Student: A tryptophan sits on a helix of DNA polymerase III subunit chi, within the site this nanobody is modelled against.

The target reads: MTRVDFYILPEDNTISPLLYTARLVEKAFRRGHEIYVHTGSEDQTQQLSDSLWQRPESILAHSTGNLDAQQTIHVSHHGEPGQHGDVMINLAGVIPPFFSRFERVAEIVPGKPESRSQSRDNFRYYKERGYALKTHNI

The starting nanobody reads: QVQLVESGGGLVQAGGSLRLSCAASGFTVSTYDMAWYRQAPGKEREWVAAIRHSGDETKYADSVKGRFTISRDNAKNTVYLQMNSLKPEDTAVYYCYVYVGRDYWGQGTQVTVSA

Structure prediction before any mutation:
Amino acid sequence: MTRVDFYILPEDNTISPLLYTARLVEKAFRRGHEIYVHTGSEDQTQQLSDSLWQRPESILAHSTGNLDAQQTIHVSHHGEPGQHGDVMINLAGVIPPFFSRFERVAEIVPGKPESRSQSRDNFRYYKERGYALKTHNI
Amino acid sequence: QVQLVESGGGLVQAGGSLRLSCAASGFTVSTYDMAWYRQAPGKEREWVAAIRHSGDETKYADSVKGRFTISRDNAKNTVYLQMNSLKPEDTAVYYCYVYVGRDYWGQGTQVTVSA
């Protein structure tokens, strides 16, 4: 029974999708969750991996690419979530076909107006199919 | 089974140097981020340094930047902490750390820096 949370970033672009995703990953990790981040490109995967590494007072151990997803945090653009089924964060935009295996899906709504049409389509997709939806204005 | 064994601690005068070693078994040090933490008497354990799994990229707590260097030797499956310009405030038990599906800590090695 997948629950879907939409995180709506400020229109003034003070918080990027990448930065917010890194914060959300850390928060969920500290709460004991297993996290899969679905990215749209190798570059986006690398950028998130770098951001997780840059956390100054700890390490956020993670796996990337199509490697064995035995780490609690896994980041991939290949659509290969491995053994993950707890939390998915959708940074790619397009909803992956395997989203419903997760207990919770987080959709990141970018601040740029031209980038919000995919998020509106995603919200309609989940709503029309009866998923529990919650919105968070950041 | 994952094991971490620290060594190289001891008593040293302020301004001196020590090198800590963390011998790892049950996993390959080059495939996981690894870190050093320390715990002074009556204080919480604090992060000191980390080395990234995919290369030699390193990061340090502000209190040790420029004085401490983390490194690894993949052939020996060992991570090091070179500690230079030691201060009495560096006195602590130093722990090696890795996350491989769960937290793993070494037994710790005592470092004591006298004035």

Numbering runs sequentially along each chain, with no antibody scheme. How do the two meet?

Tutor: All the structures and binding effects here are computed predictions, not laboratory measurements. Binder CDR2 gathers around that tryptophan, target W53, while CDR1 and CDR3 reach target loop residues, including Q71.

Student: Is H53S, in binder CDR2, good or bad for binding?

Tutor: Good, by prediction. The histidine only grazes target H62, and serine makes no lasting contact, so the contacts don't explain the gain. H53S enters the baseline, the best design so far, on which each new design builds.

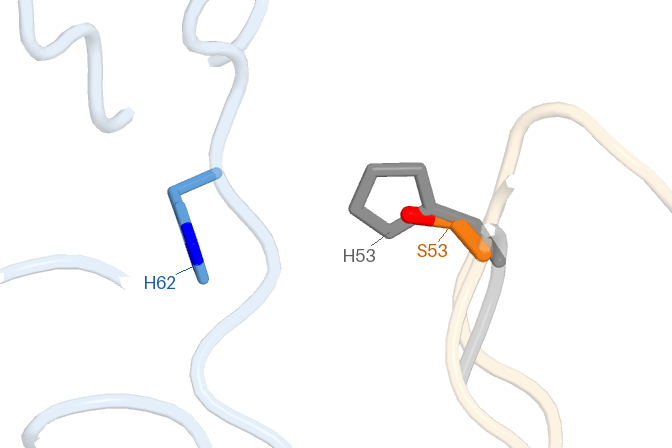
H53S near target H62, with the old side chain gray, the new one orange and target residues blue. Each close-up shows one of several predicted models, with close polar atoms joined by dashes; the text goes by what most predictions agree on, which may be fewer bonds.

Student: With Y32I in CDR1 and Y97N in CDR3, would the complex be more or less stable?

Tutor: Much less stable, the model says. The tyrosines rest against target Q71 and I59, respectively, and the variant has no reliable placement. Losing aromatic surface may matter, but neither edit can be blamed alone.

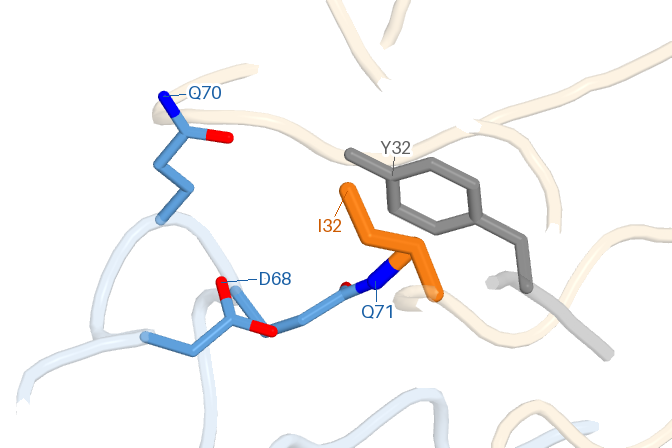
Y32I beside target D68, Q70 and Q71.

Student: Does D33R in CDR1 weaken or strengthen the association?

Tutor: It is predicted to weaken it greatly. The aspartate lies against target W53 and I59, and with arginine no convincing complex emerges. A long, positive side chain may not fit there.

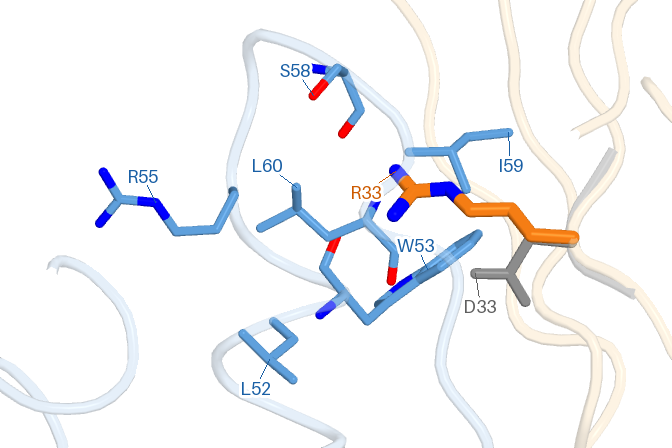
D33R laid onto the baseline's pose, with target W53, I59 and their neighbours.

Student: So if I introduce I51W in CDR2, does binding go down?

Tutor: Yes, predicted binding drops sharply. The isoleucine hardly reaches target W53, and the variant's placement is uncertain. Tryptophan's bulk might distort CDR2, though the contacts don't establish that.

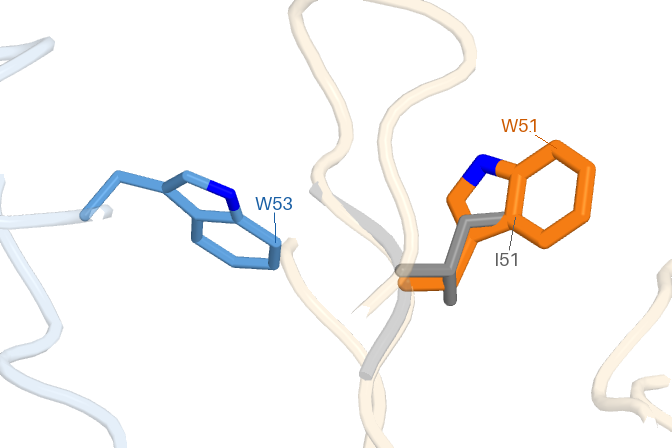
I51W near target W53.

Student: Does G101R in CDR3 damage binding?

Tutor: It doesn't; modelled binding improves. Glycine just brushes target Q71 and T72. Arginine forms a salt bridge with target E34, hydrogen-bonds to the backbones of Q70 and Q71, and lies against Q71, which its own backbone also bonds to. Its reach and charge seem to suit this polar patch. Binder framework residue W47 also gains contact with target S58. G101R joins the baseline.

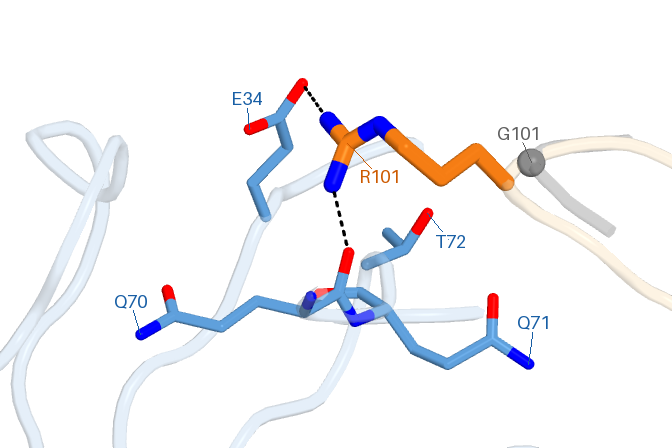
G101R with target E34, Q70, Q71 and T72.

Student: Good or bad for binding: D33P?

Tutor: Bad, in the prediction. Proline keeps target I59 but trades W53 for A61. Binder W47 loses target S58, and binder R101 loses its bond to the backbone of target Q71. Proline's rigidity may shift how the nanobody sits.

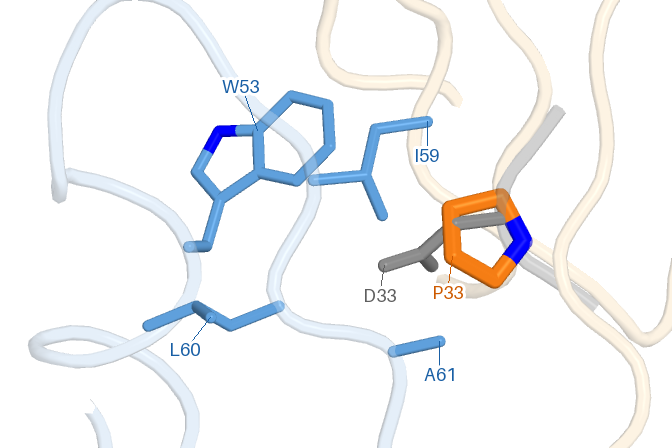
D33P with target W53, I59, L60 and A61.

Student: Would Y32F together with R101G make the complex more or less stable?

Tutor: Less stable, as computed. Phenylalanine preserves the tyrosine's packing against target Q71. Glycine bonds to Q71 through its backbone but loses all the arginine's side-chain contacts. That reversal is the likelier cause, since G101R helps on its own.

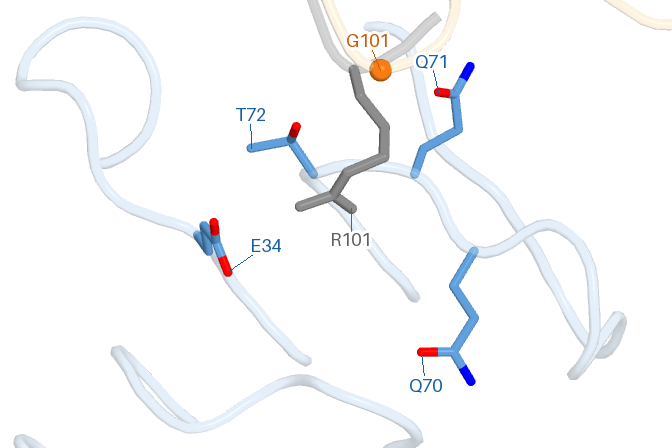
R101G with target E34, Q70, Q71 and T72.

Student: Does Y99L in CDR3 weaken or strengthen the association?

Tutor: It weakens it severely in the model. Leucine retains contact with target F29 and A61 and the backbone bond to Q71, but loses the tyrosine's packing and hydrogen bond with T72. Binder R101's backbone also lets go of target Q71. Hydrophobicity alone seems insufficient where a ring and hydroxyl can reach a polar partner.

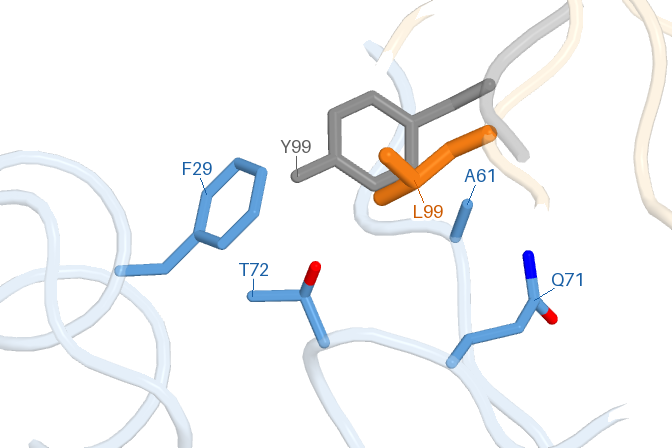
Y99L among target F29, A61, Q71 and T72.

Student: If I introduce D33L, does binding go down?

Tutor: Yes, it is expected to fall steeply. Leucine still touches target W53 and I59, but binder W47 shifts from target S58 to I59, and binder E57 loses its hydrogen bond to target W53. Given arginine and proline too, this position seems to prefer a small, polar side chain.

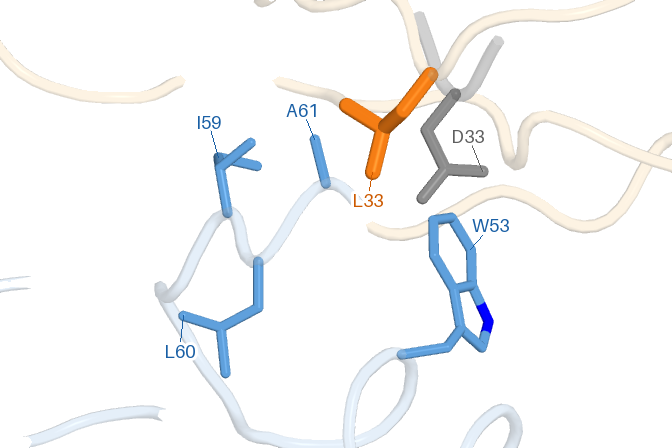
D33L with target W53, I59, L60 and A61.

Student: Assess whether E57D in binder CDR2, with V100I in CDR3, damages binding.

Tutor: It doesn't; predicted binding improves. The shorter aspartate stays against target W53 but gives up glutamate's hydrogen bond to it. Isoleucine, like valine, only skims target Q71. These contacts don't account for the gain, and neither edit gets sole credit. Both join the baseline.

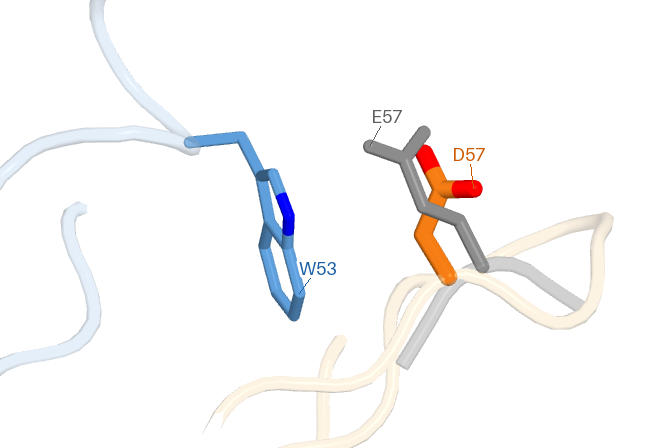
E57D beside target W53.

Student: Are I51M and R52A together, both in CDR2, good or bad for binding?

Tutor: Very bad, according to the model. Methionine, like isoleucine, scarcely meets target W53. Alanine still touches W53 but loses arginine's salt bridge to target D50 and its hydrogen bonds to the side chain and backbone of S49. That loss is a plausible cause, though this design doesn't isolate it.

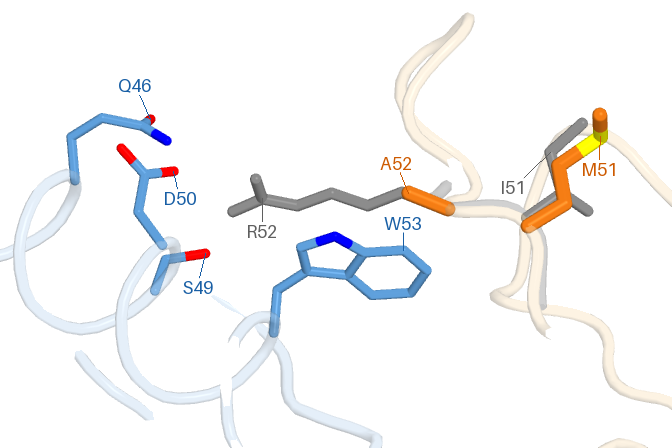
R52A and I51M with target Q46, S49, D50 and W53.

Student: Does R101Y weaken or strengthen the association?

Tutor: It weakens the modelled association. Tyrosine lies against target Q70 and Q71, and its backbone still bonds to Q71. The E34 salt bridge and the bonds to the target's backbone disappear, and ring packing apparently cannot replace them.

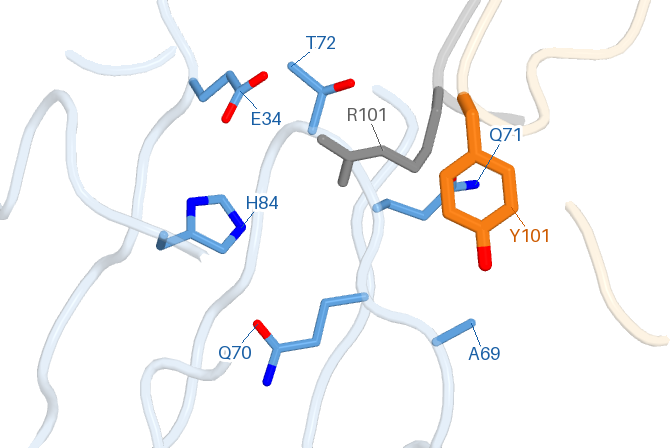
R101Y with target E34, Q70, Q71 and nearby residues.

Student: So if I introduce R52G, does binding go down?

Tutor: Yes, heavily, by prediction, and no dependable pose remains. Glycine has no side chain to offer target S49, D50 or W53, and may also loosen the loop. This single edit supports the arginine's importance.

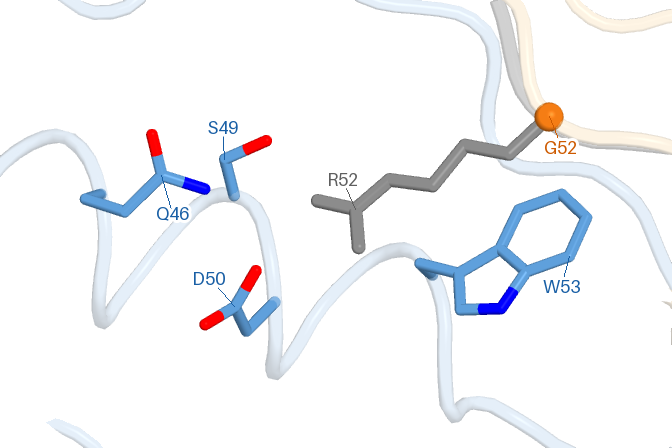
R52G laid onto the baseline's pose, with target Q46, S49, D50 and W53.

Student: Does K59Y in CDR2 damage binding?

Tutor: It does; computed binding suffers badly. Lysine rests on target W53 and hydrogen-bonds to the backbones of W53, R55 and S58. The variant cannot be placed with confidence. Lysine's ammonium group can serve several carbonyls at once, which a tyrosine hydroxyl probably cannot match.

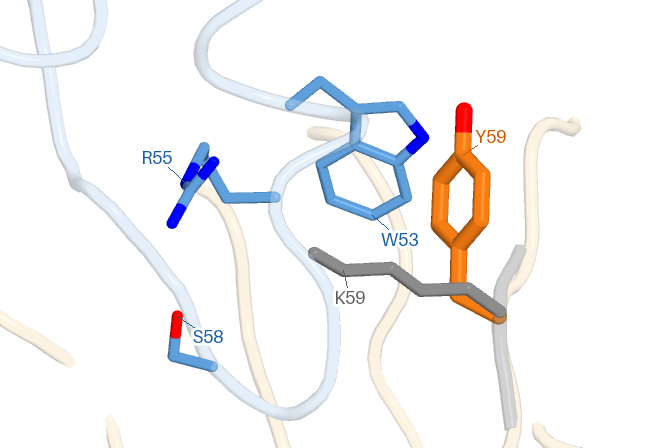
K59Y laid onto the baseline's pose, with target W53, R55 and S58.

Student: Good or bad for binding: R101I?

Tutor: Bad, as modelled. Of the arginine's contacts, only the bond from its backbone to target Q71 survives. Like glycine and tyrosine, isoleucine offers target E34 no positive charge, which may explain their shared disadvantage.

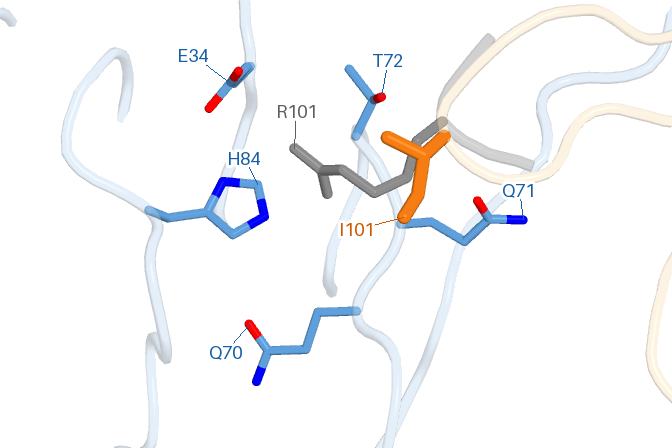
R101I with target E34, Q70, Q71, T72 and H84.

Student: Which design comes out best overall?

Tutor: The one carrying H53S, E57D, V100I and G101R. It is predicted to bind far better than the start, with a confidently modelled interface.

Its sequence is: QVQLVESGGGLVQAGGSLRLSCAASGFTVSTYDMAWYRQAPGKEREWVAAIRSSGDDTKYADSVKGRFTISRDNAKNTVYLQMNSLKPEDTAVYYCYVYIRRDYWGQGTQVTVSA

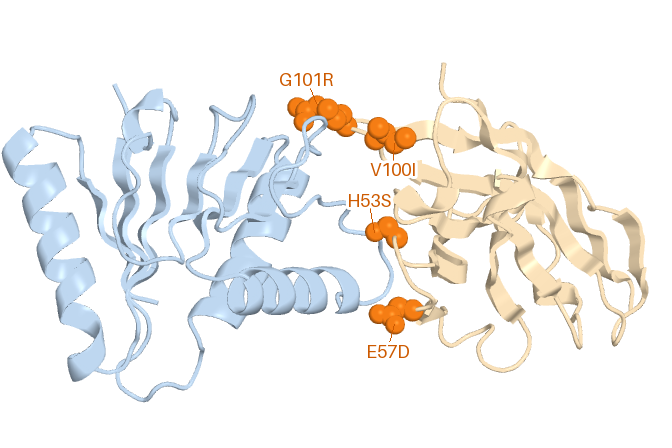
The whole final complex, with the target pale blue, the binder pale orange and side chains that differ from the start as orange spheres.

Student: What does this target want from a binder?

Tutor: The predictions favor packing around target W53 and I59, flanked by positively charged hydrogen-bond donors: binder R52 for target S49 and D50, binder K59 for the backbone at target W53, R55 and S58, and binder R101 for target E34, Q70 and Q71. They also favor tyrosine at binder 99, spanning target F29, A61 and T72, aspartate at binder 33, and serine over histidine at binder 53. Binder D57 and I100 are supported only as a pair.

They argue against stripping those positive side chains, putting leucine at binder 99 or tryptophan at 51, and exchanging binder Y32 and Y97 together for smaller residues. At binder 33, they disfavor arginine, proline and leucine alike.